Mutating a minibinder against a Litoribrevibacter Sel1 repeat protein

The target is a Sel1 repeat family protein from Litoribrevibacter.

Target sequence: MRLFQFCADRGHVLASSVYGHILLFRGVSPWDKKQGVDYLSYAAEQGDAKAAYQMSELISEETFGLQGDEGRIFGYLLMAAKADHLLAQQKLLALVESGSVHRLADMNSTDKAFIKQLQSRHC

Starting binder: MSYYSEQQLEAIADKIIAYAQSGKYTEEEALAKVREFIEETLGEDSDELIREAEDAIYFLFNI

Predicted structure:
């Protein structure tokens, strides 16, 4: 697994997202899995929509040593939704409509406005 | 096992991203362009790099 390693190690955000994905799903060692999560986490924190969405899914499934955490799942979905990830937007709205009051109460006014705007778009 | 230069690998990675992000290609078309570029760049087939390219194209189009 070499193709994207150099670009990812230079901090290329999309390449880090791709390389992290390949390490997780083609890697064979626990070290490959750990690095894959690290590359995806980096890309997500840099604003990559695909990485943020994939992180939310991995935490939700508790795979690759990740522990389930509703706050982290919601946070990554919000990141991906803000970056125009369609599936993340749909899942975020489903969580909001299910009455997850704790997540709404902890949000700043900008994020609340974003969700409100997103709700009007999908209605 | 073949050893490829950093420059060759980076060029291929950059092309994969460019084809996928261009908006000009379907997933299948982007993969065909990538296979052609790999062969041109390396002067040979590489099943390992083609498989990595397939995984990258899948991620870029479907995730």
């Amino acid at each position: 697994m070499r193709l994207f390693q150099f670009c990812a190690d230079r901090g290329h955000v999309l390449a880090s997202s791709v390389y992290g994905h390949i390490l997780l799903f083609r890697g064979v060692s626990p070290w490959d899995k750990k690095q894959g999560v690290d590359y995806l986490s980096y890309a997500a924190e840099q604003g990559d929509a695909k990485a943020a969405y994939q992180m939310s899914e991995l935490i939700s499934e508790e795979t690759f040593g990740l522990q389930g955490d509703e706050g982290r799942i919601f946070g990554y979905l919000l990141m991906a939704a803000k970056a125009d990830h369609l599936l993340a937007q749909q899942k975020l709205l489903a969580l909001v409509e299910s009455g997850s009051v704790h997540r709404l109460a902890d949000m700043n006014s900008t994020d609340k406005a974003f969700i409100k705007q997103l709700q009007s778009r999908h209605c | 096992m073949s050893y490829y230069s950093e420059q060759q690998l980076e060029a291929i990675a950059d092309k994969i991203i460019a084809y996928a992000q261009s908006g000009k290609y379907t997933e299948e078309e982007a993969l065909a362009k990538v296979r052609e570029f790999i062969e041109e760049t390396l002067g040979e087939d590489s099943d390992e790099l083609i498989r990595e390219a397939e995984d990258a194209i899948y991620f870029l189009f479907n995730i």

Every structure and outcome here is a computational prediction rather than an experimental measurement.

1. Q: What does A53L, in the binder's third helix, do? A: The mutant ranks worse than the starting design, which remains the incumbent. Leucine only grazes target Leu3, just as alanine does. Meanwhile, binder Ile17 loses contact with target Ala15, and binder Asp55 with target Ile22, so the added bulk may disturb the fit elsewhere.

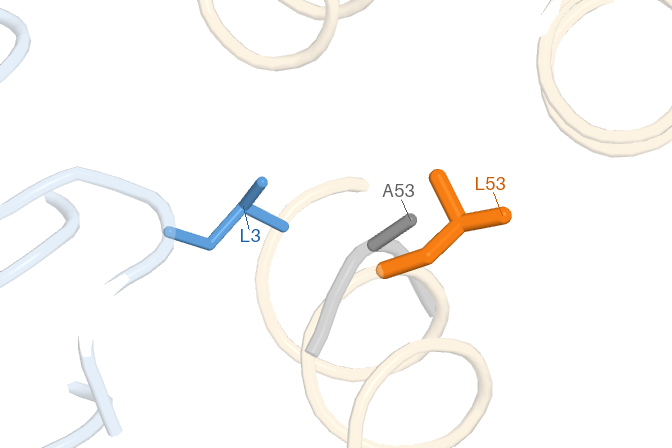
A53L beside target Leu3, with the old side chain in gray, the new one in orange and target residues in blue. In every panel, a dashed line is a polar contact in that particular model; the text goes by what most predictions agree on, which may be fewer bonds.

2. Q: How does L49V, in the same helix, fare? A: Predicted affinity rises, and this mutant becomes the incumbent. Leucine only skims target Arg2 and Leu3, whereas the shorter, branched valine settles against Leu3. Binder Met1 also meets target Arg2. These gains apparently outweigh two losses: binder Ile16's contact with target Leu3, and binder Glu52's hydrogen bond to the backbone of target Met1.

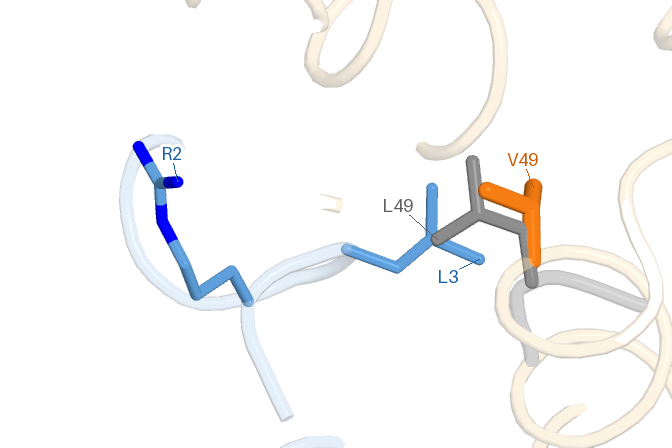
L49V with target Arg2 and Leu3.

3. Q: What about D14L, in the first helix? A: It outperforms the incumbent in silico and is carried forward. Aspartate hardly reaches target Cys7, while leucine rests against it. Cysteine is fairly nonpolar, so a hydrocarbon neighbor probably suits it better than a charge. The gain comes even though binder Leu9 loses contact with target Arg2.

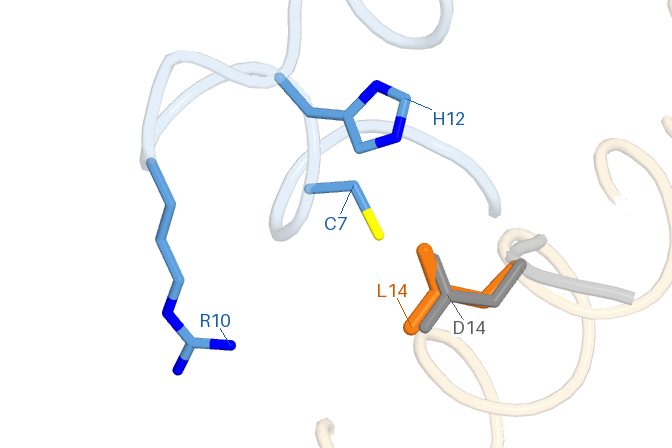
D14L with target Cys7, Arg10 and His12.

4. Q: Does E6D, earlier in that helix, change anything? A: It is predicted to be harmless but no help, so the incumbent stays. The shorter acid still lies against target Phe6, but its salt bridge moves from target Arg10 to Arg2. That arginine also gains contact with binder Leu9 and a backbone hydrogen bond from binder Tyr4. The trade appears even.

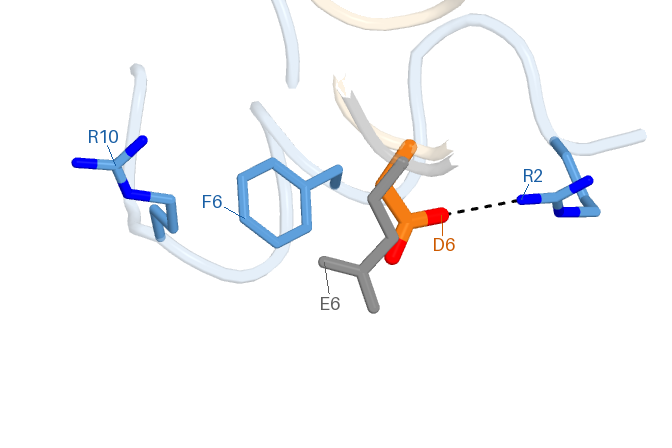
E6D with target Arg2, Phe6 and Arg10.

5. Q: What happens with A53R, in the third helix? A: The ranking is about the same, and alanine stays. Arginine also only brushes target Leu3, and new contacts from binder Ala13 to target Leu3 and binder Glu52 to target Ile22 bring no clear benefit. Since a long arginine is tolerated, size alone cannot explain the leucine result here.

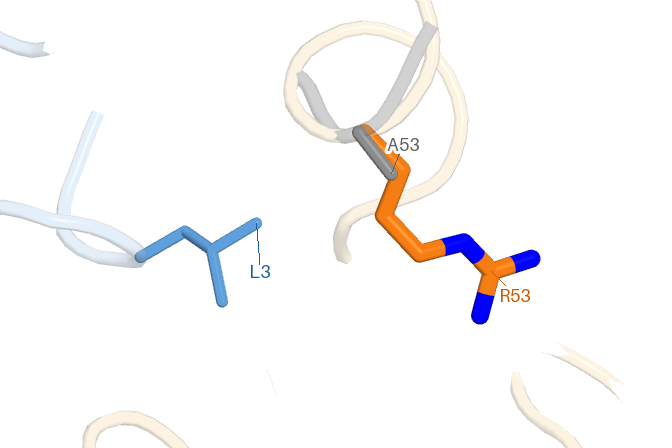
A53R beside target Leu3.

6. Q: How does the first helix take A13L? A: The mutant ranks far worse and is dropped. Alanine sits directly against target Phe4, and with leucine the binder can no longer be placed reliably on the target. A likely reason is that this spot has room for a methyl group but not for leucine.

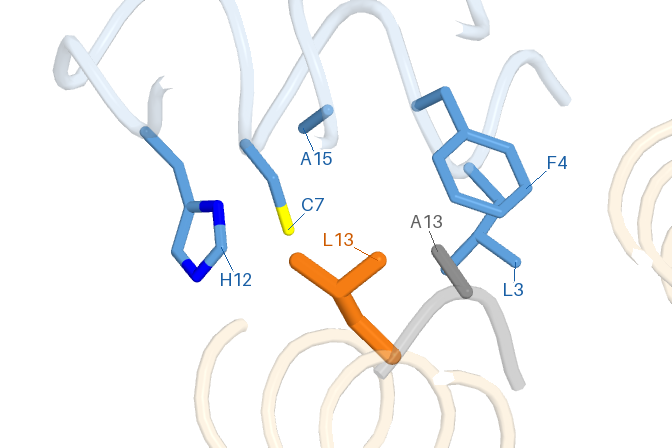
A13L with target Leu3, Phe4, Cys7, His12 and Ala15.

7. Q: What comes of E10A, one turn away? A: Predicted affinity holds steady, and the incumbent stands. Glutamate contacts target Cys7 and forms a salt bridge with target Arg10, while alanine only grazes target Phe6 and Cys7. Binder Glu6 loses its own bridge to Arg10, and binder Leu9 regains target Arg2. The bridges look dispensable, perhaps because water competes for these charges.

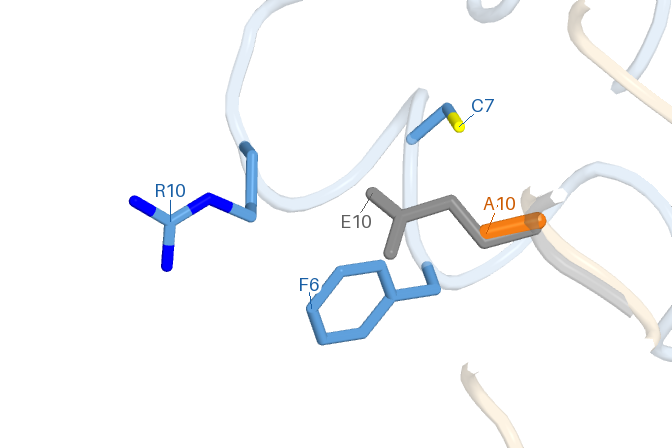
E10A with target Phe6, Cys7 and Arg10.

8. Q: And A56M, in the third helix? A: It is expected to hurt badly and is not kept. Like binder Ala13, Ala56 lies against target Phe4. Methionine leaves no trustworthy model of the complex, which suggests that even a flexible nonpolar chain can be too large where the helices approach closely.

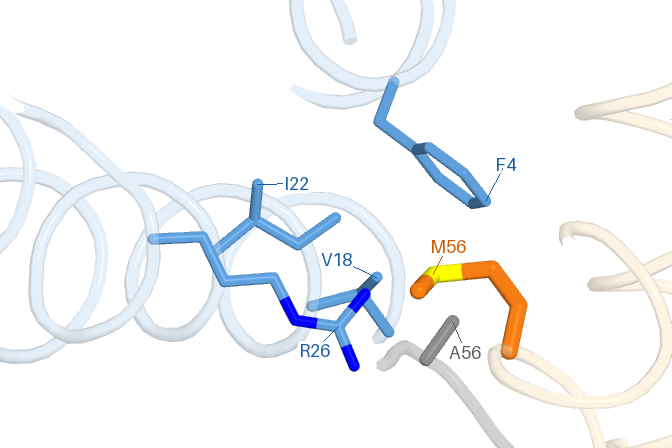
A56M with target Phe4, Val18, Ile22 and Arg26.

9. Q: Where does Q21E, in the first helix, rank? A: About level with the incumbent, which is retained. Glutamine and glutamate have similar shapes and both lean on target Leu14, so this contact seems indifferent to the added charge.

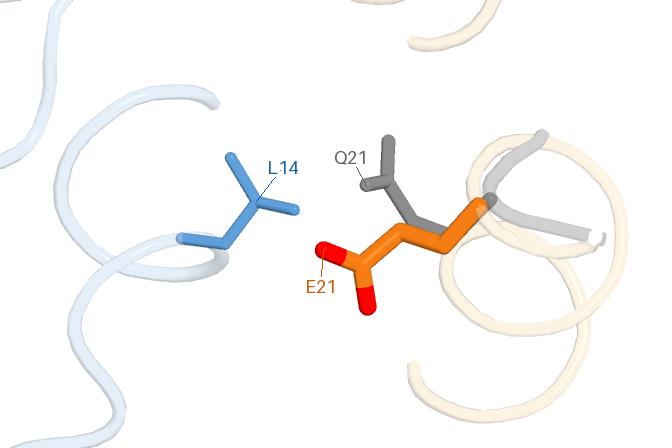
Q21E beside target Leu14.

10. Q: What does I63D do at the binder's tail? A: Predicted affinity falls sharply, so isoleucine stays. Its backbone hydrogen bond to target His85 disappears, and aspartate makes only glancing contact with target Lys50. A new backbone hydrogen bond from binder Phe59 to Lys50 does not compensate. Adding a charge beside the chain's terminal carboxylate may reposition the tail, which would explain how a side-chain mutation breaks a backbone bond.

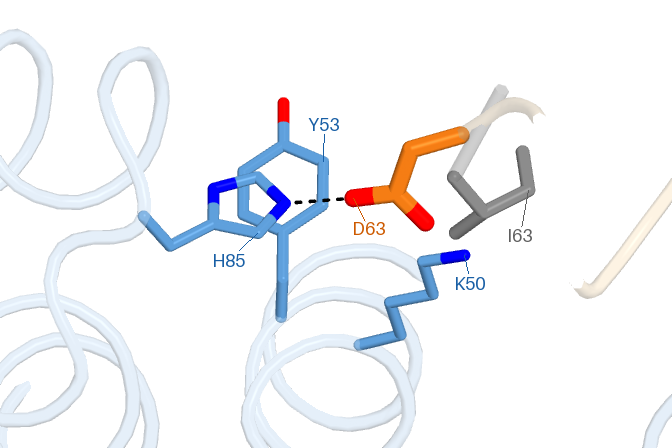
I63D with target Lys50, Tyr53 and His85.

11. Q: How does E10M, in the first helix, compare? A: It is predicted to be neutral and is not adopted. Methionine gives up the salt bridge to target Arg10 but lies along target Phe6, Cys7 and Arg10, and binder Leu9 again reaches target Arg2. With glutamate, alanine and methionine ranking alike, this position looks permissive.

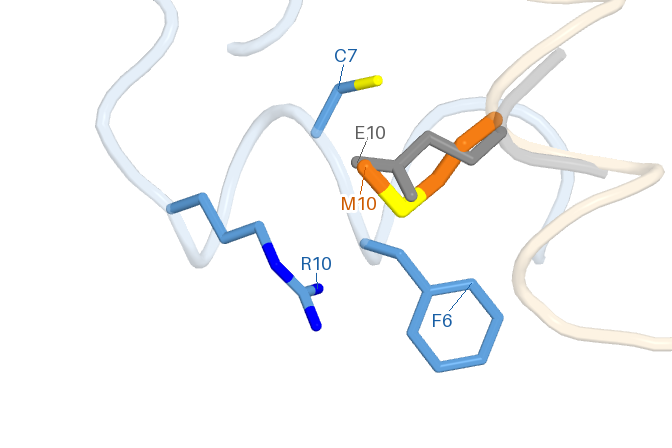
E10M with target Phe6, Cys7 and Arg10.

12. Q: What is the effect of F59T, in the third helix? A: The mutant underperforms in silico by a wide margin and is discarded. The phenyl ring spans target Ser17, Val18, His21 and Lys50, whereas threonine reaches only His21. Binder Ile63 also meets His21 and loses its hydrogen bond to target His85. A small polar side chain apparently cannot fill the ring's place.

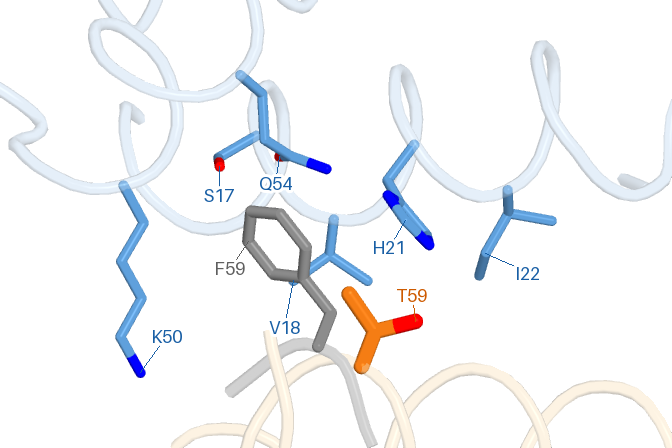
F59T with target Ser17, Val18, His21, Ile22, Lys50 and Gln54.

13. Q: What follows from L14Y, in the binder's first helix? A: The ranking hardly moves, and leucine is retained. Tyrosine keeps the contact with target Cys7 and extends to target His12, while binder Phe59 and Ile63 pick up target Gln54. Covering Cys7 may be what counts here, and leucine already does that.

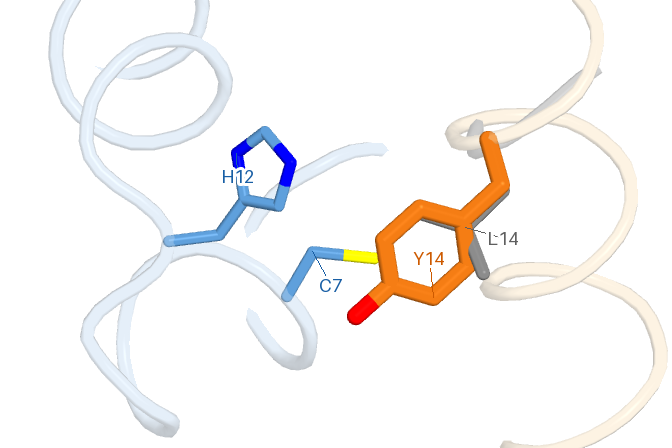
L14Y with target Cys7 and His12.

14. Q: How does D55E, in the third helix, turn out? A: It is predicted to be helpful and joins the incumbent. Glutamate preserves aspartate's contacts with target Ile22 and Arg26, including the salt bridge to Arg26. Longer by one methylene, it also touches target His21 and hydrogen bonds to it, a plausible source of the gain. In addition, binder Glu52 meets target Ile22, and binder Phe59 and Ile63 meet target Gln54.

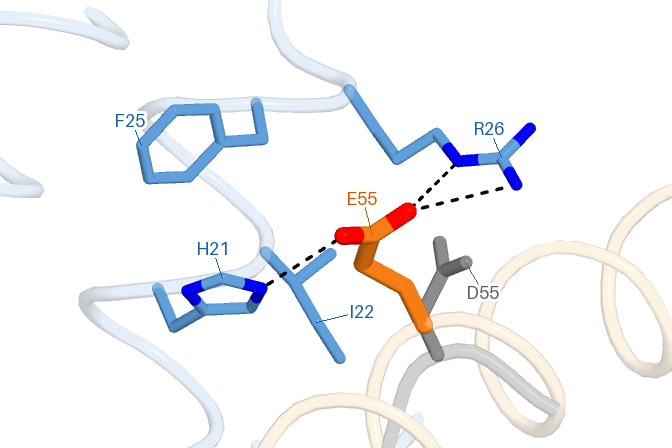
D55E with target His21, Ile22, Phe25 and Arg26.

15. Q: What about A56L, next door? A: Predicted affinity falls steeply, and alanine is kept. Its close contact with target Phe4 gives way to a complex with no dependable arrangement. Leucine and methionine differ in shape but fare alike, which points to a lack of space.

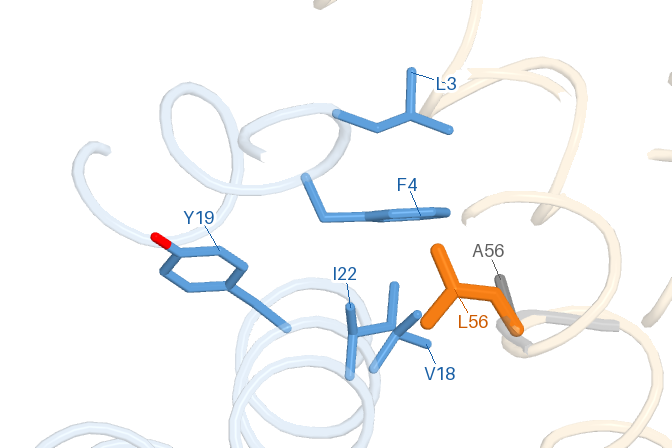
A56L laid onto the earlier design's pose, with target Leu3, Phe4, Val18, Tyr19 and Ile22.

16. Q: Does E6N, in the first helix, make a difference? A: It is expected neither to help nor to hurt, and glutamate stays. Asparagine keeps the contact with target Phe6 and swaps the salt bridge to target Arg10 for a hydrogen bond to target Arg2, which also bonds to the backbone of binder Tyr4. A negative charge seems optional here.

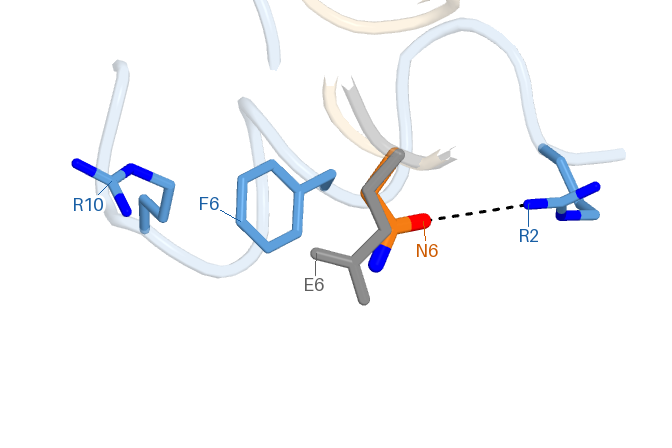
E6N with target Arg2, Phe6 and Arg10.

17. Q: How does A11K, in the same helix, fare? A: It ranks about the same, leaving the incumbent in place. Neither alanine nor lysine makes a lasting contact with the target, which probably explains why the added length and charge are tolerated.

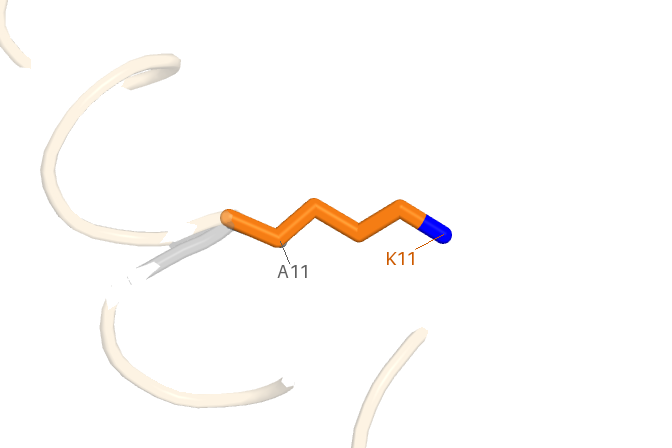
A11K, with no target residue close enough to be drawn.

The best design overall is D14L/L49V/D55E. It ranks far better than the start, and its interface is predicted with confidence.

Final binder: MSYYSEQQLEAIALKIIAYAQSGKYTEEEALAKVREFIEETLGEDSDEVIREAEEAIYFLFNI

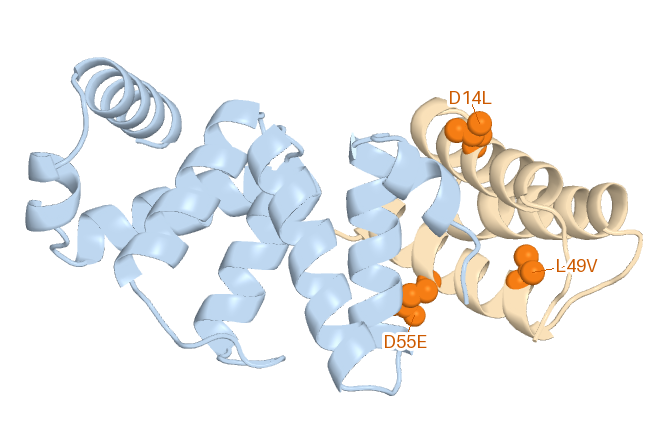
The final complex, with the target in pale blue, the binder in pale orange and the side chains of D14L/L49V/D55E as orange spheres.

What does this target want from a binder? The predictions favor two helices fitted closely around target Leu3 and Phe4. Binder Ala13 and Ala56 sit against Phe4 and are best left small. Binder Ile16 and Ile17 meet the same ring, while binder Leu9, Ile12 and Val49 cover Leu3, with valine preferred to leucine at position 49. At binder position 14, leucine or tyrosine suits target Cys7 better than aspartate does.

Along the third helix, the predictions favor a glutamate at position 55, long enough to reach both target His21 and Arg26, and a large ring at position 59 across target Ser17, Val18 and His21. At the tail, Ile63 maintains a backbone hydrogen bond to target His85. Binder Glu52 and Leu60 also supply modelled hydrogen bonds and packing, though no mutant tests them.

Binder positions 6, 10, 11 and 21 accept the substitutions tried without predicted gain. The changes to avoid, according to the predictions, are bulk at positions 13 and 56, leucine at 53, threonine in place of the ring at 59 and aspartate at 63.